The starting design is a nanobody that meets its target, an ABM domain-containing protein from Actinomycetes, mainly through CDR1 and CDR3. Structures and outcomes throughout are computed, not measured, and each chain is numbered sequentially.

Target sequence: MITVLARLTSRPGEHESLLAVLTAYADHVKTERGTVVFQLFTEPESPRTVVAFEVYADQEALDEHSRSQQRVELGRHLEELVESASLSWLEPLAGHGLPITSPR

Starting design: QVQLVESVGGLVQPGDSLRLSCAASGPNFPIHALAWFRQVPGKEREFVSHIKDDGSTKYADSVEGRFTISRDSAKRTVYLQMNTLAPEDTAAYYCAASYIRFFRGVRPSRYQSWGQGTLVTVSS

The predicted pose of the binder on its target:
């Protein structure tokens, strides 16, 4: 599984638009079989920032997600709305409530 | 983490050429754009060039015509061919990668992965 934590910080005045675009995109992601988790969060101390927690089943699932028409269109919106972004790749360690674990 | 590693820079004379390379390793996350920035001590990082996944390129005015960016997507490597080097090109050169499409790639905030930098010195 491939686990990503993304932080997207909007340009000043664009936070509501960023929320709308990402929320609509999250509805589409429900149809992607290889996308195991796609969860959006806000950060109270960083009000222009949206956090996305993303889990893909494998490299093929990630590749399909990245090439999808909806992801390409999302990218065009993000070009105008996002001031900065960061990504962290994570390895599962332990947990409960999410369908992500290290293979046994 | 995706790691970006620049080739060793160097000390060169005015008019010389130098080629930098930057290889990405780690998770095979699709890279939308690869870029070069440079920084002189006491100044902000300056955009040099980028190449996008569709092959389109952009150059800072100060380097256009002298520098050429290219990409080997099979190896996830970006190159910067620097011709006709001048003392003004002396800087730390940084490789950067973006995983998010952007309209304009001249700001460092558009890039999520960065190399540690390599020094290029053009003697005066």
């Amino acid at each position: 599984m491939i686990t990503v934590l993304a932080r997207l910080t909007s340009r000043p005045g664009e936070h509501e638009s960023l929320l709308a675009v990402l929320t609509a995109y999250a509805d589409h992601v429900k149809t992607e079989r290889g996308t195991v988790v796609f969860q959006l969060f806000t950060e109270p101390e960083s009000p222009r920032t949206v956090v996305a927690f993303e889990v893909y089943a494998d490299q093929e699932a990630l590749d399909e997600h990245s090439r999808s028409q909806q992801r390409v269109e999302l990218g065009r919106h993000l070009e105008e709305l996002v001031e900065s972004a960061s990504l962290s790749w994570l390895e599962p360690l332990a947990g409960h409530g999410l369908p992500i674990t290290s293979p046994r | 983490q995706v790691q970006l590693v620049e080739s060793v820079g160097g000390l060169v004379q005015p008019g010389d050429s130098l080629r930098l390379s930057c290889a990405a390793s780690g998770p095979n996350f699709p890279i939308h754009a690869l870029a070069w920035f440079r920084q002189v001590p006491g100044k902000e990082r300056e955009f040099v060039s980028h190449i996008k996944d569709d092959g389109s390129t952009k150059y800072a005015d100060s380097v256009e015509g002298r520098f050429t960016i290219s990409r080997d997507s099979a190896k996830r490597t970006v190159y910067l061919q620097m011709n006709t080097l001048a003392p003004e090109d002396t800087a730390a050169y940084y490789c950067a990668a973006s995983y998010i499409r952007f309209f304009r790639g001249v700001r460092p905030s558009r890039y999520q992965s960065w190399g540690q930098g390599t020094l290029v010195t053009v003697s005066s």

In CDR1, Phe29 rests against the target's Val4, Leu62, Leu87 and Trp89, Pro30 lies on the target's helical Leu62 and Ser66, and the backbone of Asn28 hydrogen-bonds to target Gln59. In CDR3, Tyr99 and Ile100 meet Leu87 on a target strand, while Arg101 touches Gly75 on a target helix. Each variant is made from, and compared with, the best design so far, called the incumbent.

## Variant 1: positions 29 and 101

With Phe29 to Thr and Arg101 to Asn, predicted binding deteriorates. The variant has no reliable placement on the target. Threonine offers far less nonpolar surface to the patch around target Leu87 and Trp89, a plausible cost, but the two replacements cannot be separated.

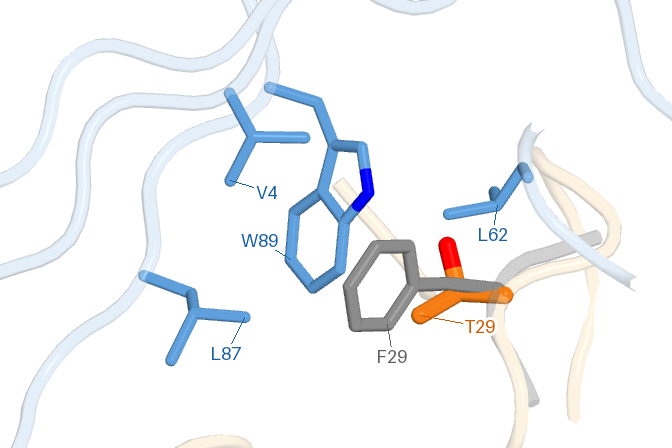
Phe29 to Thr is laid onto the earlier pose beside Val4, Leu62, Leu87 and Trp89, with the old side chain gray, the new one orange and target residues blue. In every panel, a dashed line is a polar contact in that particular model; some don't hold up in repeat predictions, and the text doesn't count them.

## Variant 2: position 30

According to the model, Pro30 to Asn likely diminishes binding. Proline lies against target Leu62 and Ser66, whereas the asparagine variant's position is uncertain. The ring may supply both a compact nonpolar contact and a restraint on CDR1.

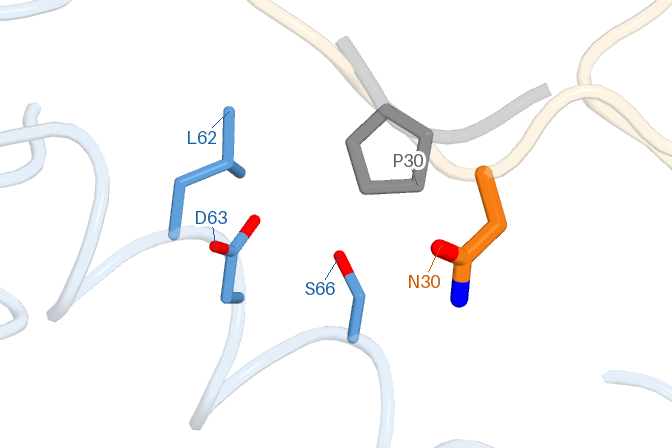
Pro30 to Asn is shown with target Leu62, Asp63 and Ser66.

## Variant 3: positions 28 and 100

With Asn28 to Thr and Ile100 to Asn installed, the nanobody is expected to be an inferior binder. No dependable pose emerges. Asn28 bonds to target Gln59 through its backbone, which threonine could in principle preserve, while a polar amide seems a poor substitute for isoleucine against target Leu87. Either replacement could be responsible.

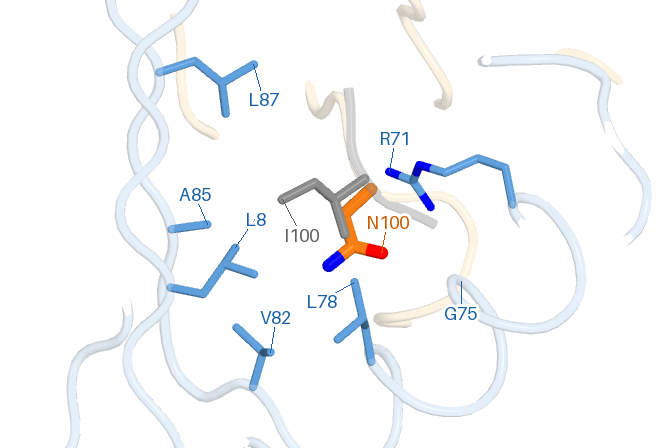
Ile100 to Asn is laid onto the earlier pose near target Leu8, Leu78, Ala85 and Leu87.

## Variant 4: position 30

The predicted effect of Pro30 to Tyr is detrimental. The fit against target Leu62 and Ser66 again gives way to an uncertain pose. Since a small amide and a large aromatic both fare worse, proline's particular shape or rigidity probably matters.

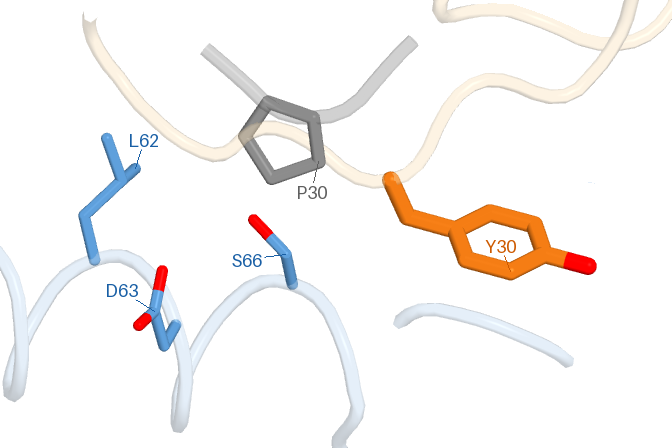
Pro30 to Tyr is shown with target Leu62, Asp63 and Ser66.

## Variant 5: position 103

For the Phe103 to Glu variant, binding probably improves. This CDR3 phenylalanine only grazes target Glu79. Glutamate lies against the target's Arg76 and Glu79, and its backbone hydrogen-bonds to Gly75 and Glu79 on that helix. An acid plausibly suits the neighborhood of arginine, although no salt bridge appears.

Elsewhere, Ile100 reaches target Leu8, and the backbones of Arg101 and Gly105 bond to target Arg71 and Glu79 respectively. Val2 leaves target Trp89 and Gln112 leaves target Leu87. Glu103 is carried forward.

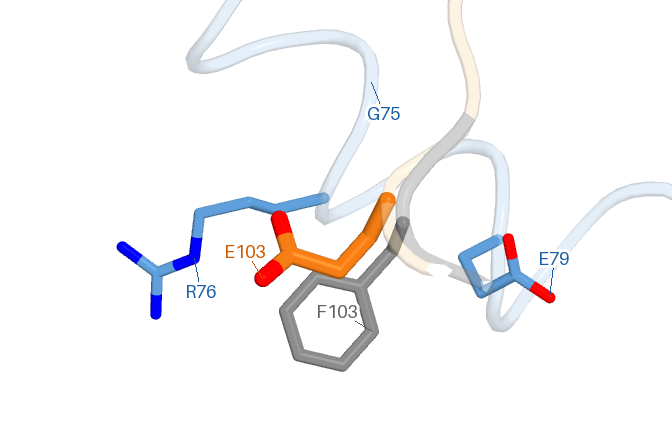
Phe103 to Glu is shown near target Gly75, Arg76 and Glu79, with the old binder laid onto the new pose.

## Variant 6: positions 32 and 100

The model suggests that His32 to Tyr with Ile100 to Phe enhances binding. Phe100 keeps isoleucine's contacts with target Leu8 and Leu87 and adds Ala85, so the ring appears to cover this nonpolar strand surface more fully. Neither residue at CDR1 position 32 touches the target steadily, although an indirect contribution remains possible. Both replacements are kept, despite the loss of backbone bonds to target Arg71 and Gly75.

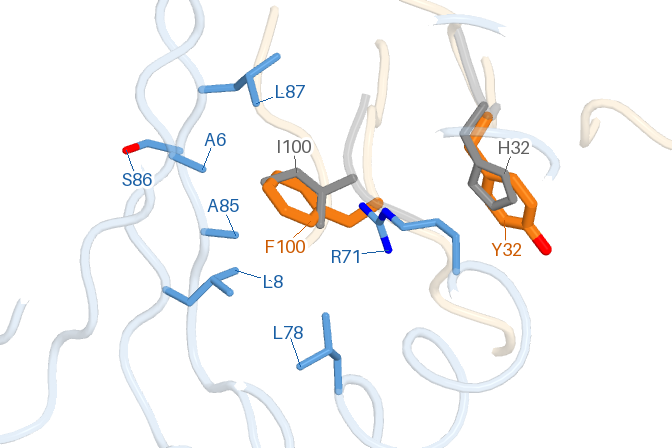
Ile100 to Phe, made with His32 to Tyr, is shown near target Leu8, Ala85 and Leu87.

## Variant 7: positions 29 and 100

Carrying Phe29 to Ile and Phe100 to Leu, the nanobody is predicted to be a far inferior binder. The model cannot place it with confidence. Both rings sit on nonpolar target surfaces that share Leu87, and exchanging them together shows only that this pair of smaller side chains is a poor substitute.

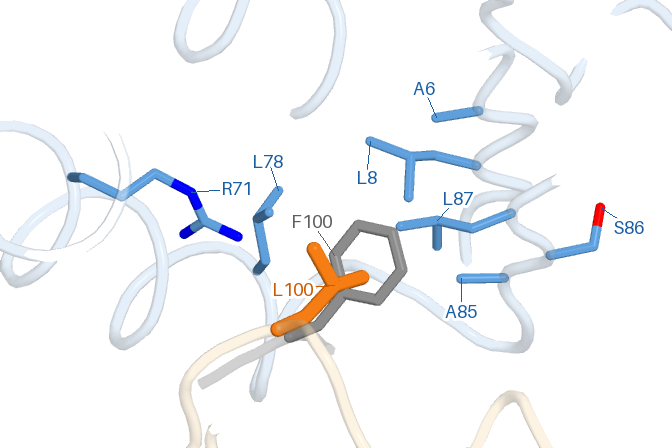
Phe100 to Leu is shown near target Leu8, Ala85 and Leu87.

## Variant 8: position 101

The computed effect of Arg101 to Ser is favorable. In the incumbent, arginine lies on target Val72 and bonds to the backbone of target Ser66. Serine keeps the Val72 contact and bonds to that residue's backbone instead.

A shorter, uncharged side chain may let CDR3 settle closer to this arginine-bearing helix. Phe100 gains the target's Arg71 and Leu78 while losing Ala85, and the backbone of Tyr99 bonds to target Arg71. Ser101 joins the incumbent.

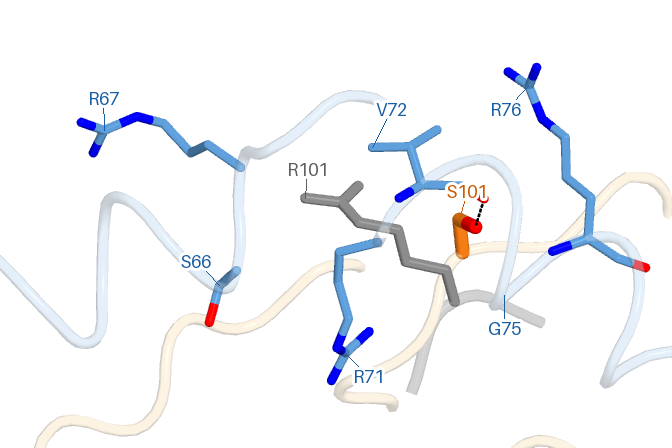
Arg101 to Ser is shown with target Ser66, Arg71, Val72 and Gly75.

## Variant 9: positions 29 and 105

With Phe29 to Leu and Gly105 to Pro, modelled binding improves. Leucine retains target Leu87 and Trp89 but gives up Val4. Proline, which lacks an amide hydrogen, loses glycine's backbone bond to target Glu79 and only brushes that residue.

These local losses do not explain the gain. It may come from a stiffer CDR3 or from new contacts elsewhere: Tyr32 bonds to the backbone of target Ser66, Phe100 reaches target Ala6, and Asn28 packs against target Gln59. Both replacements are retained.

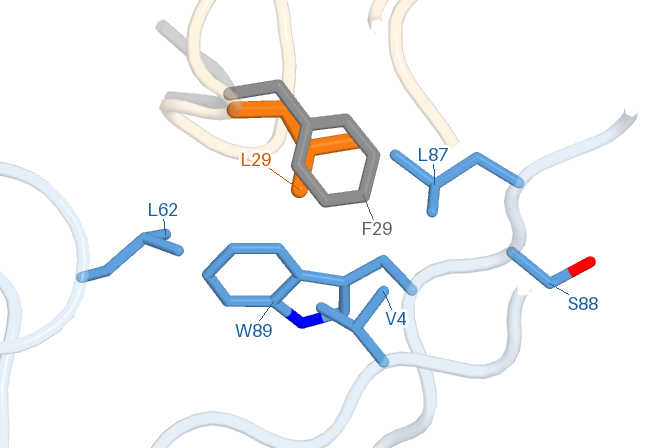
Phe29 to Leu is shown with target Val4, Leu62, Leu87 and Trp89.

## Variant 10: positions 29 and 100

In the model, Leu29 to Phe with Phe100 to Arg greatly diminishes binding. No trustworthy pose results. Phenylalanine at 29 was accommodated in earlier incumbents, so suspicion falls on arginine, which would bring a charge to the surface formed by target Ala6, Leu8, Ala85 and Leu87.

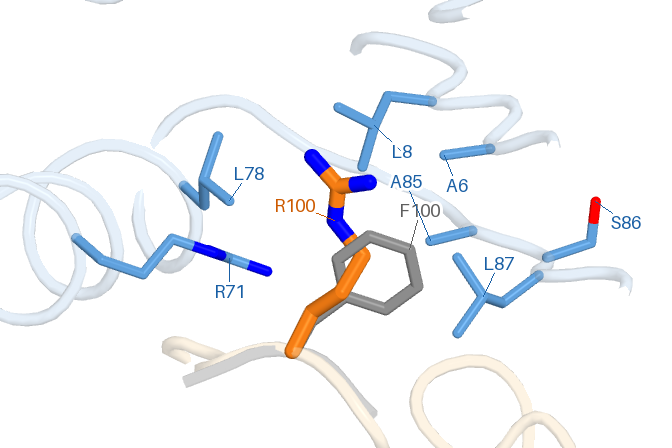
Phe100 to Arg is laid onto the earlier pose near target Ala6, Leu8, Ala85 and Leu87.

## Variant 11: positions 99 and 101

With Tyr99 to Phe and Ser101 to Gly installed, the nanobody is expected to be a superior binder. Phe99 rests on target Leu87 as tyrosine did, suggesting that the hydroxyl is dispensable. Glycine gives up serine's hydrogen bond, by now to the backbone of target Arg71, and merely skims that helix.

The backbone of Phe100 gains a bond to target Arg71, while Leu29 leaves target Leu87. Less bulk at 101 may again ease the loop's approach, though neither replacement can be credited alone. Both are carried forward.

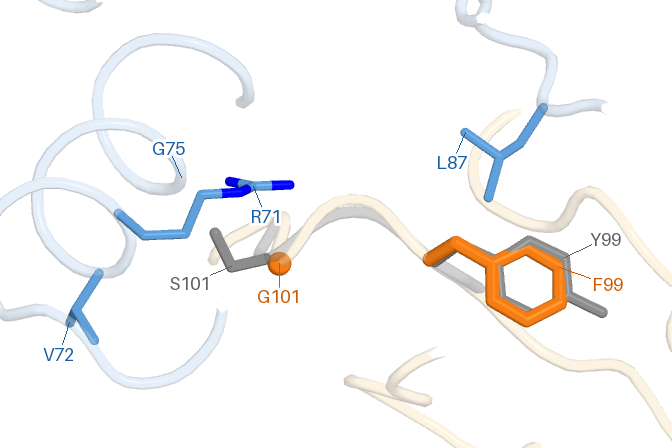
Ser101 to Gly and Tyr99 to Phe are shown with target Arg71, Val72, Gly75 and Leu87.

## Variant 12: positions 100 and 109

The predicted effect of Phe100 to Ile with Ser109 to Leu is unfavorable. Isoleucine keeps the target's Leu8 and Ala85 but loses Ala6, Ser86, Leu87 and the backbone bond to Arg71. Further along CDR3, leucine trades serine's bond to the backbone of target Glu83 for contact with target Ser84. The reduced coverage at 100 is a likely cost, although either change may contribute.

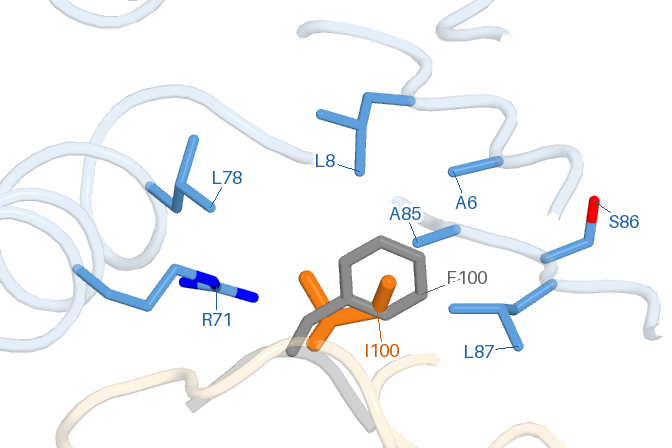
Phe100 to Ile is shown near target Ala6, Leu8, Arg71, Ala85 and Leu87.

## Variant 13: position 100

For the Phe100 to Trp variant, binding probably deteriorates sharply. The larger ring keeps the target's Ala6, Leu8 and Ala85 and packs against Arg71 and Leu78, but loses Ser86, Leu87 and the backbone bond to Arg71. Gln1, Glu103 and Ser109 also lose target contacts. Tryptophan appears too bulky to sit as phenylalanine does, disturbing the wider interface.

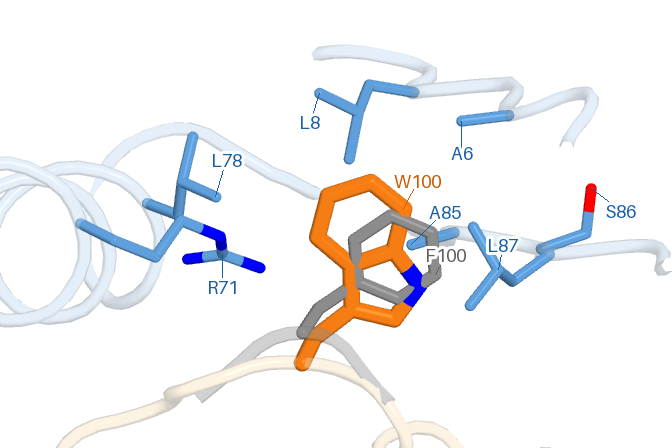
Phe100 to Trp is shown near target Leu8, Arg71, Leu78, Ala85 and Leu87.

## Variant 14: positions 32 and 109

By the model's account, Tyr32 to Glu with Ser109 to Ala has little effect on binding. Tyrosine's packing and hydrogen bonds with target Ser66 and Arg71 give way to a salt bridge with Arg71. Alanine cannot make serine's bond to the backbone of target Glu83. The new charge pair may offset these losses, and the incumbent stands.

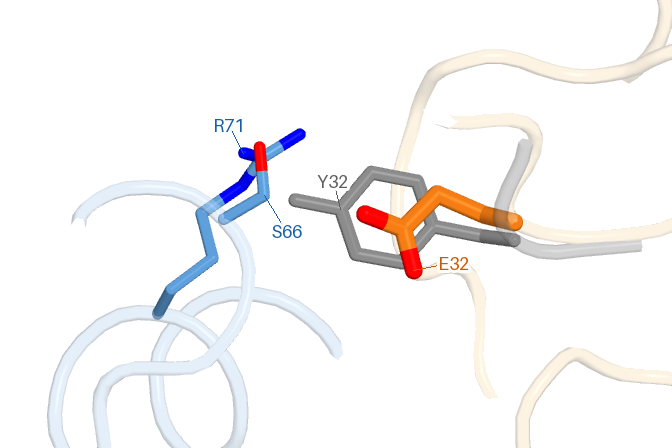
Tyr32 to Glu is shown with target Ser66 and Arg71.

## Variant 15: position 99

With Phe99 to Ile installed, the nanobody is predicted to be an inferior binder. Both side chains rest on target Leu87, so that contact does not explain the difference. Gln1, Tyr32 and Gln112 lose contact with target Trp89, Ser66 and Ala85 respectively, hinting that an aromatic ring at 99 helps position the surrounding binder.

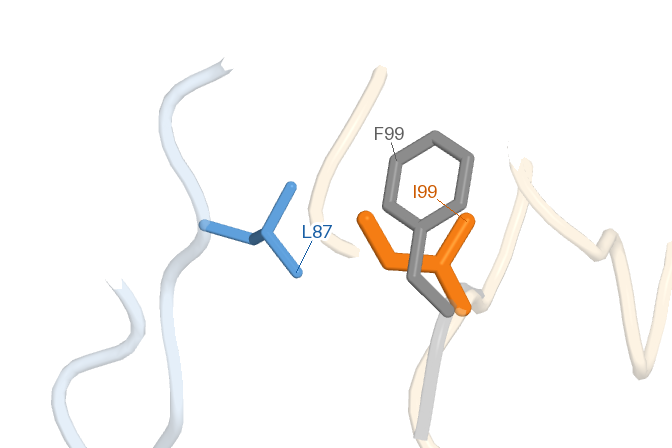
Phe99 to Ile is shown with target Leu87.

## Variant 16: positions 29 and 103

The computed effect of Leu29 to Ile with Glu103 to Asp is about neutral. Isoleucine touches target Trp89 and adds Leu87, while aspartate reproduces glutamate's contacts with target Arg76 and Glu79. Asn28 loses its packing on target Gln59, and Phe100 its bond to target Arg71. These conservative replacements seem tolerated, but neither is kept.

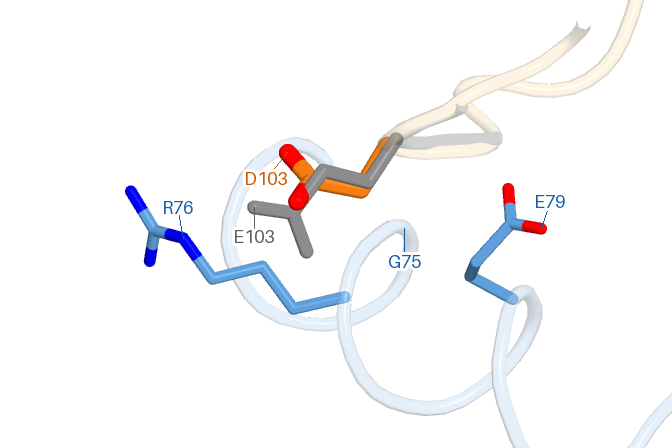
Glu103 to Asp is shown with target Gly75, Arg76 and Glu79.

## What the predictions favor

The best design is variant 11, which has a confidently modelled interface and is predicted to bind far better than the start. It carries Leu29, Tyr32, Phe99, Phe100, Gly101, Glu103 and Pro105.

Final design: QVQLVESVGGLVQPGDSLRLSCAASGPNLPIYALAWFRQVPGKEREFVSHIKDDGSTKYADSVEGRFTISRDSAKRTVYLQMNTLAPEDTAAYYCAASFFGFERPVRPSRYQSWGQGTLVTVSS

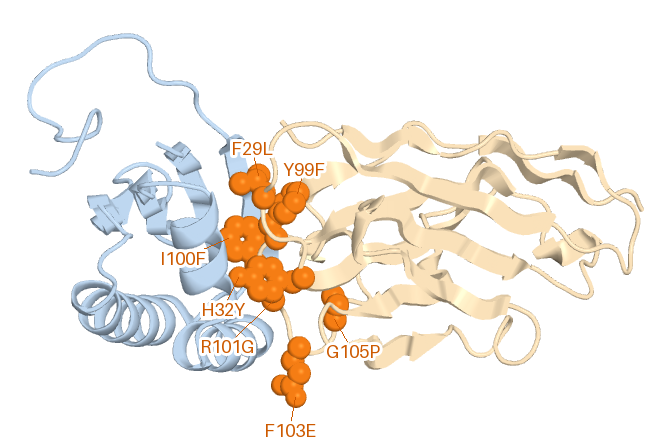
The final complex is shown with the target pale blue, the binder pale orange and side chains that differ from the start as orange spheres.

The predictions favor a binder that covers the target's nonpolar strand surface while laying CDR3 along the adjacent helix. Phenylalanine at 100 is central, spanning the target's Ala6, Leu8 and Ala85 to Leu87. Tryptophan there is strongly disfavored, and aliphatic, polar or charged alternatives fare worse, though always alongside a second replacement. Position 99 prefers an aromatic ring to isoleucine against target Leu87.

Along the helix, the model favors serine or glycine at 101 over arginine, and an acid at 103 over phenylalanine. The unchanged Arg104 and Arg110 form salt bridges with target Glu80 and Glu79 respectively, although their importance is untested.

In CDR1, the predictions favor keeping Pro30 against target Leu62 and Ser66, and avoiding asparagine or tyrosine there. Position 29 suits a hydrophobic residue such as leucine beside target Trp89, and position 32 appears to accept either tyrosine or glutamate as a partner for target Arg71.